Engineer: The target is a CdiI immunity protein domain-containing protein from Alphaproteobacteria: MRASPEFLKFGRWFMQDISGGAPTLDEMYDFVLNLFRGEERVRLRQFIDRALREASDETLKGLWKETDADIYFPTAQDLRAFLTGARDRL

The starting nanobody, numbered sequentially along its chain, is: QVQLVEYGGGSVQAGGYLRLSCVASGSISSLAQTGWYRQAPGKERELVASILRDGDPNYADSVKGRFTISRDNAKNTVYLQMNSLKPEDTAVYYCAALQRLRYLSFYWGQGTQVTVSS

A model of the two together, with the target as the first chain:
């Protein structure tokens, strides 16, 4: 399983070096997920849903690494919870 | 660095109008998204409207058809036109922006009070 273009775009918004105000996770979801409209939003949701259903823990960590996101998830369970939160809002 | 300053808050009667302005300092061309949040006393801060760099807007259900967000790139300003105001629109309104250059930056304004009397 390879990261989709939409998943790569999504992950790159979650950089660890946040400056300016201190957003909550819900506020980050609001602003980042609202960048995805129409078919792009549908494709992102479908990819995340498929990854959560089908990817092993090792595969899922690999997909996240492909995004070059700075946010580190200590466990696959933490990553699954984060991605579930994003999918449920798409 | 981007600083956001809100203008245009105030008190109006129900059914009235207000126009909020959010003036950005620095480079606005790098803002991927700008928007308005509001916070009423004792409630969590909520998204009201947002607008993408290309002008594509998004609205909370509670304000659709009454509020209009717009962006004037030449003036580095984002506007919120608020029509048919209701007492439940009473809140502090915050401008917010998301910028991604090397770092993800999330900016908040200081807030402007909107009070709608019945």

Analyst: All structures and binding effects here are computed rather than measured.

Engineer: What happens to binding in the nanobody's R100V mutant?

Analyst: It likely goes down, so the starting design remains the current lead. In CDR3, R100 hydrogen-bonds to the backbone of target R12 and lies against R12, W13 and M15. The mutant has no reliable pose; valine may be too short to replace those contacts.

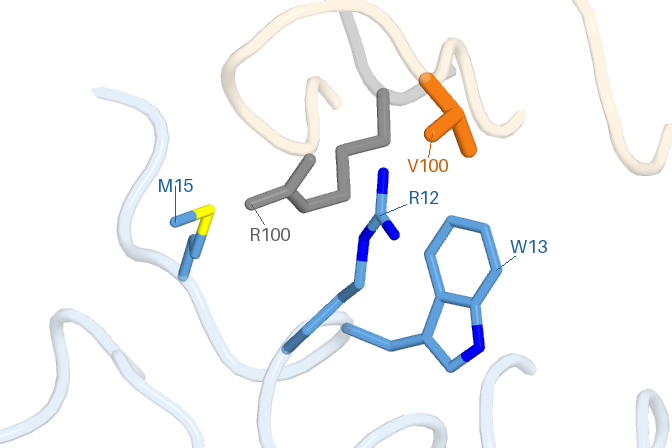
R100V near target R12, W13 and M15, with the old side chain gray, the new one orange and target residues blue. In every panel, a dashed line is a polar contact in that particular model; the description keeps to bonds found in a majority of the models.

Engineer: True or false: R100S/R102N/Y103F/S105G changes binding very little.

Analyst: False; predicted binding deteriorates, and the lead stands. These CDR3 changes remove R100 and the S105 hydroxyl that bonds to target S19, and alter residues touching target M15 and D17. Without a dependable pose, their effects cannot be separated.

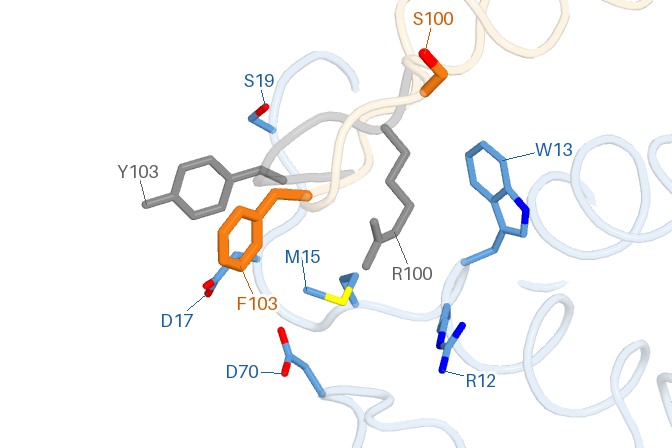
R100S and Y103F overlaid on the earlier pose, near target R12, W13, M15 and D17.

Engineer: Which way does L52P/F106Y shift affinity?

Analyst: Downward; affinity likely drops, so neither is kept. L52 in CDR2 contacts target L35 and R37, while F106 in CDR3 rests against target P23 and F31. Proline might distort CDR2, or the added hydroxyl might suit that nonpolar patch poorly, but the mutant's placement is uncertain.

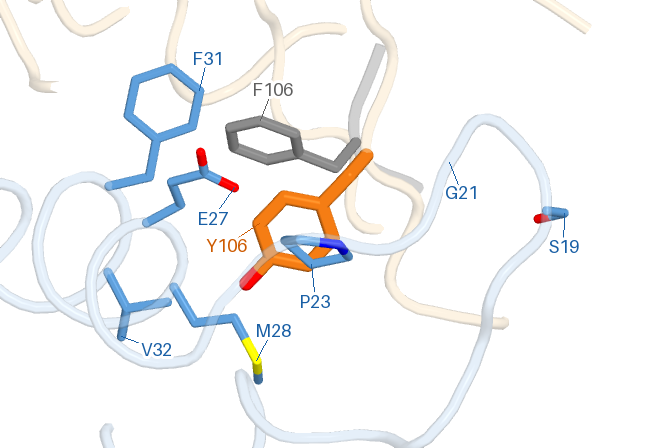
F106Y among target P23, E27, M28 and F31.

Engineer: What happens to binding with D56W/L104I?

Analyst: It likely goes up, making this the current lead. In CDR2, position 56 trades a salt bridge with target R37 for aromatic packing against it. In CDR3, I104 keeps contact with target W13 and gains M15, but loses I18 and a backbone bond to S19.

Binder Q33, S50 and N58 also engage target N34, while binder P57, R100 and Y103 lose interactions. The gains apparently outweigh the losses, though neither change earns individual credit.

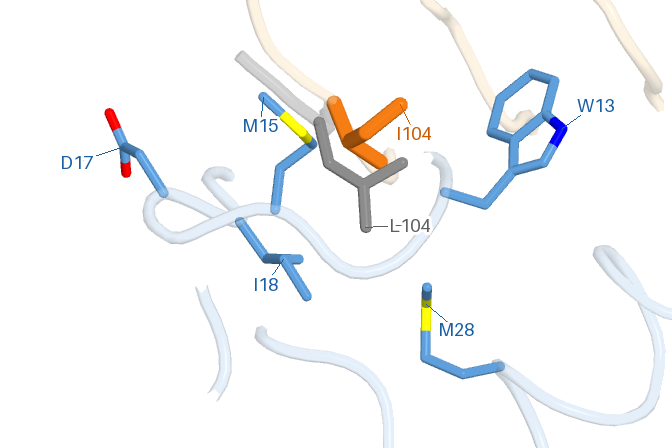
L104I beside target W13, M15 and I18.

Engineer: True or false: W56Y/N58S makes little difference against this lead.

Analyst: False; predicted binding deteriorates sharply, and both are dropped. These CDR2 changes shrink side chains touching target R37 and N34. Lost packing is plausible, but no trustworthy pose shows it.

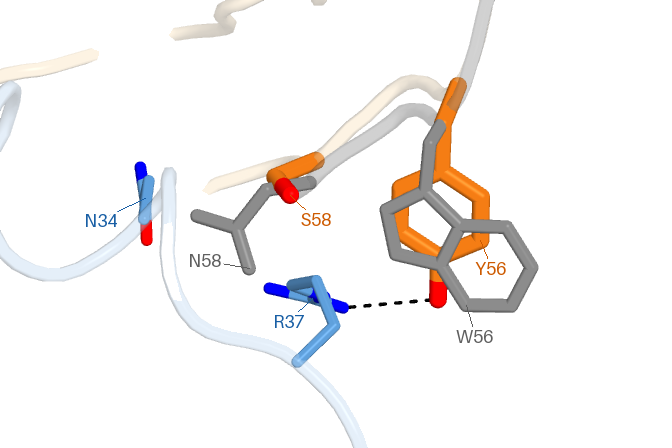
W56Y/N58S with target N34 and R37.

Engineer: In which direction does N58S/F106W move affinity?

Analyst: Downward; it likely drops a long way, so the lead holds. Serine may fall short of target N34, and tryptophan may crowd target P23 and F31. Both are inferences, since the new arrangement is unresolved.

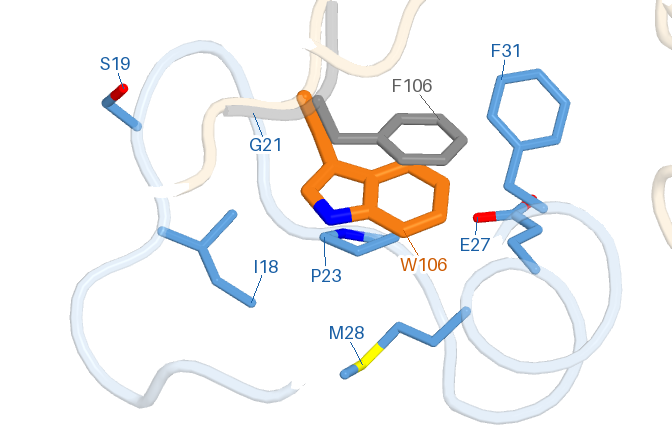
F106W near target I18, P23, M28 and F31.

Engineer: What happens to binding with L31F/Q33E/L98M/S105E?

Analyst: It likely goes up greatly, and all four enter the current lead. In CDR3, M98 retains leucine's contacts with target W13 and F31 and also reaches M28 and V32. Flexible methionine may fill this hydrophobic patch better, though its contribution is not isolated.

In CDR1, E33 keeps its packing with target F31 and its bond to N34, but loses the bond to the F31 backbone. The binder's own position 31 still makes no steady contact, and E105 only grazes target S19. Binder Y103, I104 and F106 pick up target D17, I18 and M28, respectively.

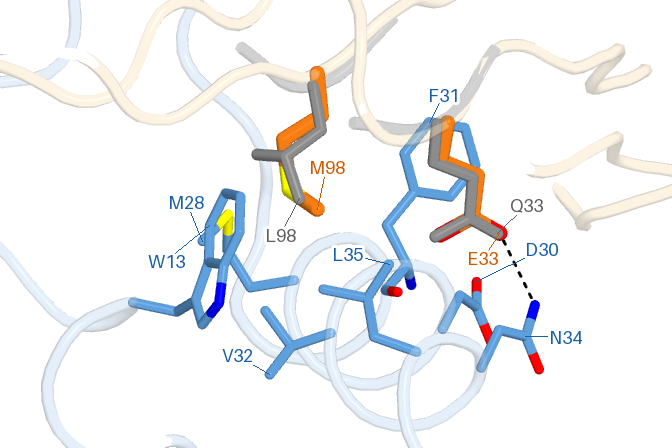
L98M and Q33E with target W13, M28, F31, V32 and N34.

Engineer: True or false: S50E/N58D leaves binding much as it is.

Analyst: False; modelled binding deteriorates badly, and neither is retained. Binder S50 hydrogen-bonds to target N34, which binder N58 also touches. The mutant cannot be placed reliably, but new negative charges may be unwelcome near target D30.

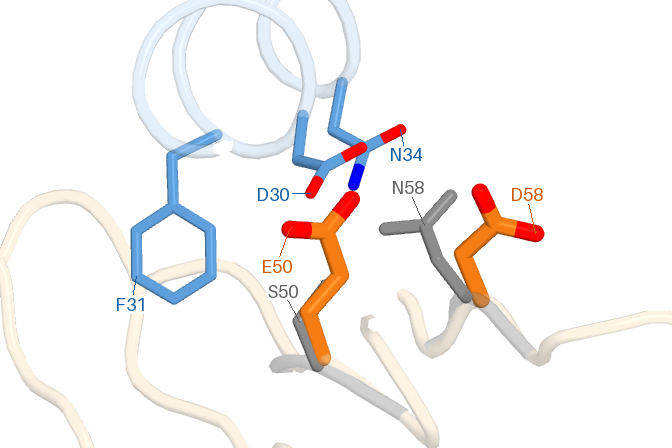
S50E/N58D overlaid on the earlier pose, beside target D30, F31 and N34.

Engineer: Predict how R100K/Y103L/I104V/F106H shifts affinity.

Analyst: Downward; affinity likely drops steeply, leaving the lead unchanged. This CDR3 stretch normally covers target W13, M15, I18, P23, M28 and F31, with backbone bonds to S19 and G21. Smaller valine and more polar histidine may cover that surface poorly, although no convincing pose emerges.

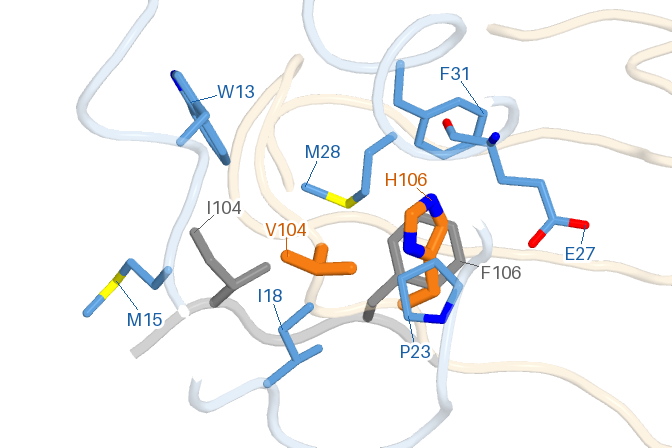
F106H and I104V overlaid on the earlier pose, near target W13, I18, P23 and F31.

Engineer: What happens to binding with N58S/E105F?

Analyst: It likely goes far down, so both are discarded. Binder E105 only brushes target S19, whereas binder N58 sits against target N34. The new contacts are uncertain, but N58S recurs in mutants that fare badly, making it a suspect.

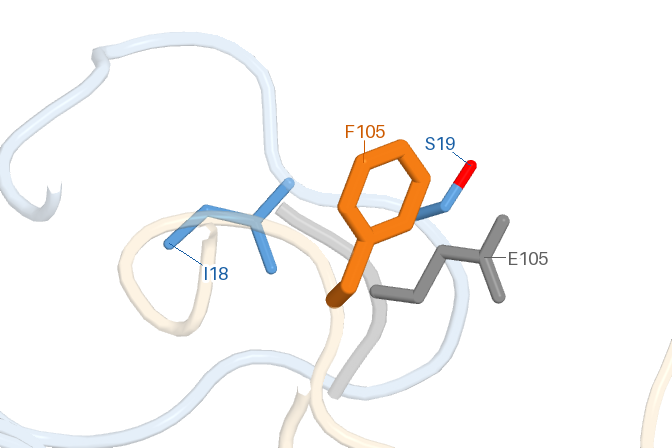
E105F overlaid on the earlier pose, beside target I18 and S19.

Engineer: True or false: R100S/F106D hardly alters binding.

Analyst: False; predicted binding deteriorates greatly, and the lead stays. No dependable pose results. Serine probably cannot reach the target R12 backbone, and aspartate would bring charge to the nonpolar patch of target P23, M28 and F31.

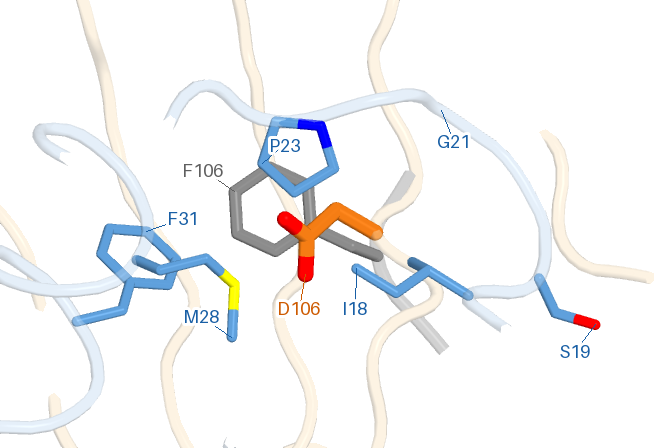
F106D overlaid on the earlier pose, among target P23, M28 and F31.

Engineer: Which way does R100N/I104P/E105Q/F106I take affinity?

Analyst: Downward; it likely falls sharply, so none carries forward. Binder N100 keeps target W13 but loses R12. Binder P104 and I106 still make hydrophobic contacts, yet the backbone bonds to target S19 and G21 disappear, and proline has no backbone NH to donate. Binder Y37 also loses target D30. A new bond from Q105 to target S19 apparently cannot compensate.

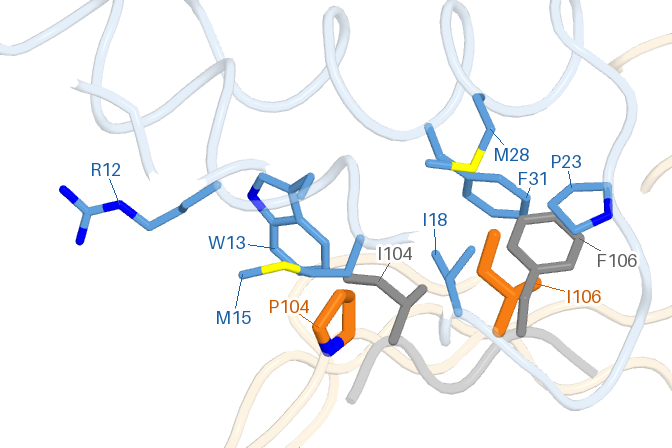
F106I and I104P with target W13, M15, I18, P23 and F31.

Engineer: What happens to binding with W56Y alone?

Analyst: It likely stays put, and the lead keeps W56. Tyrosine lies against target R37 as tryptophan does, suggesting either ring serves. That points toward N58S as the liability in W56Y/N58S, although the background differs.

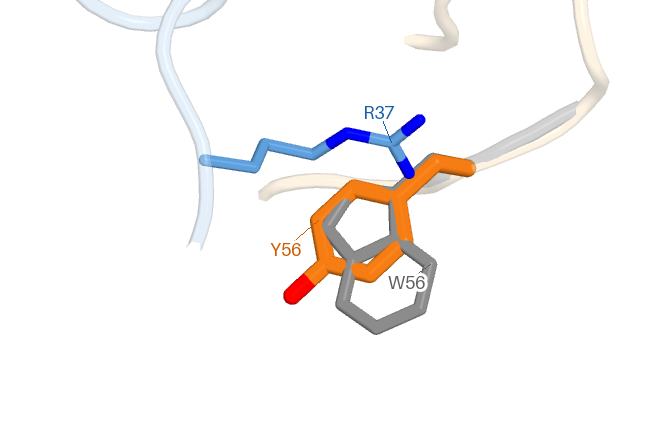
W56Y beside target R37.

Engineer: True or false: E33S/N58L/R102K/I104V changes binding very little.

Analyst: False; computed binding deteriorates severely, and the lead is unchanged. Binder E33 and N58 both meet target N34, while I104 spans target W13, M15 and I18, and R102 only skims M15. Weakening the polar and hydrophobic patches together could explain it, but the mutant's pose is uncertain.

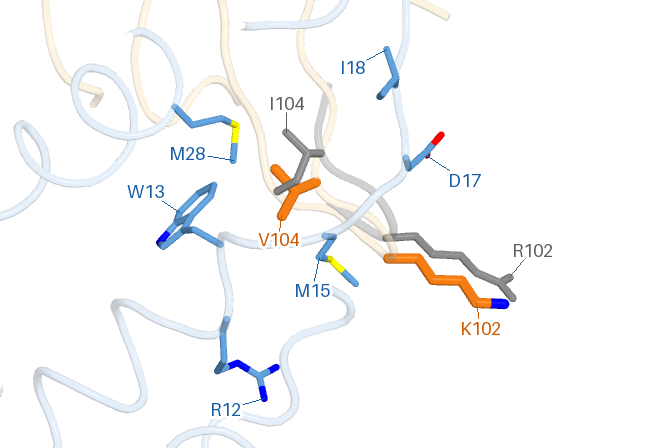
I104V and R102K near target W13, M15, D17 and I18.

Engineer: Predict the direction for F106W alone.

Analyst: Downward; affinity likely drops greatly, so F106 stays. It fits against target P23, M28 and F31 while its backbone bonds to S19 and G21. Tryptophan yields no reliable placement, suggesting that the larger ring does not fit.

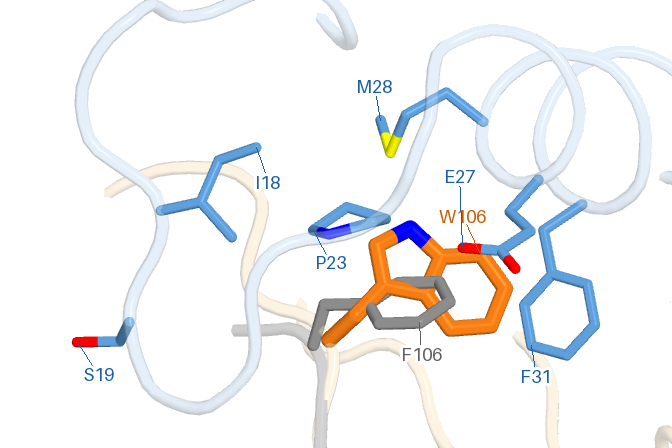
F106W overlaid on the earlier pose, near target S19, P23, M28 and F31.

Engineer: What happens to binding with Q99R?

Analyst: It likely goes up, and R99 joins the current lead. This CDR3 position only grazes target W13 before and after, and binder Y103 loses contact with target D17. The contacts do not explain the gain.

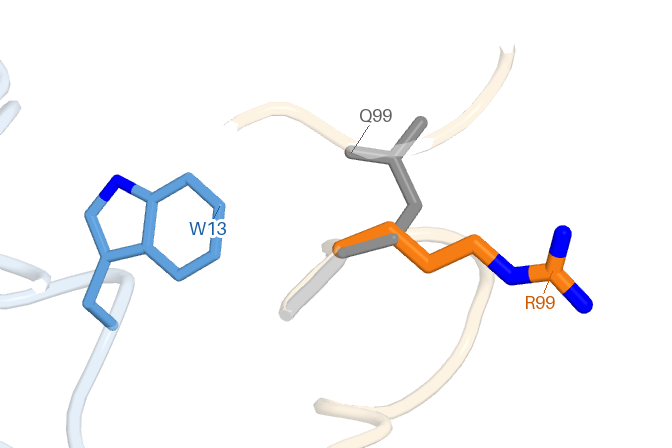
Q99R beside target W13.

Engineer: True or false: with R99 present, F106W makes little difference.

Analyst: False; predicted binding again deteriorates sharply, and F106 is retained. Its packing and backbone bonds give way to an unresolved pose, consistent with the same size limit.

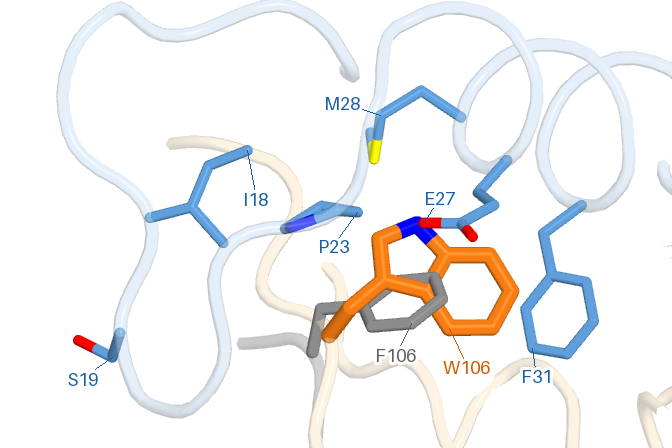
F106W overlaid on the preceding lead's pose, among target I18, P23, M28 and F31.

Engineer: Which design is best overall?

Analyst: The one carrying L31F/Q33E/D56W/L98M/Q99R/L104I/S105E, predicted to bind far better than the start: QVQLVEYGGGSVQAGGYLRLSCVASGSISSFAETGWYRQAPGKERELVASILRDGWPNYADSVKGRFTISRDNAKNTVYLQMNSLKPEDTAVYYCAAMRRLRYIEFYWGQGTQVTVSS

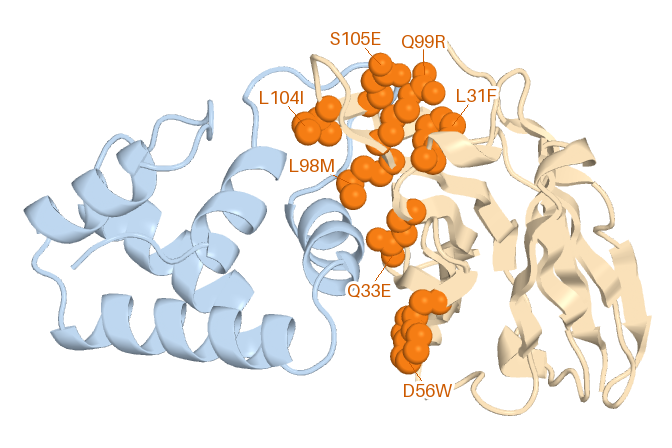
The whole final complex, with the target pale blue, the binder pale orange and side chains that differ from the start as orange spheres.

Engineer: What does this target want from a binder?

Analyst: The predictions favor well-fitted hydrophobic side chains in CDR3: M98 against target W13, M28, F31 and V32; I104 against target W13, M15 and I18; and F106 against target P23, M28 and F31. They also favor preserving the loop's backbone bonds to target S19 and G21, arginine at 100 to reach the target R12 backbone, and arginine at 99 for reasons unclear.

Around that core, the favored design sets polar E33, S50 and N58 against target N34, and an aromatic residue at 56, tryptophan or tyrosine, against target R37. Framework Y37, R45 and W108 meet target E27, though no mutant probes them.

The predictions argue most directly against tryptophan at 106 and valine at 100. From combined changes only, they also discourage other replacements at those positions, replacing N58, acidic residues at 50 and 58, and proline at 52 or 104.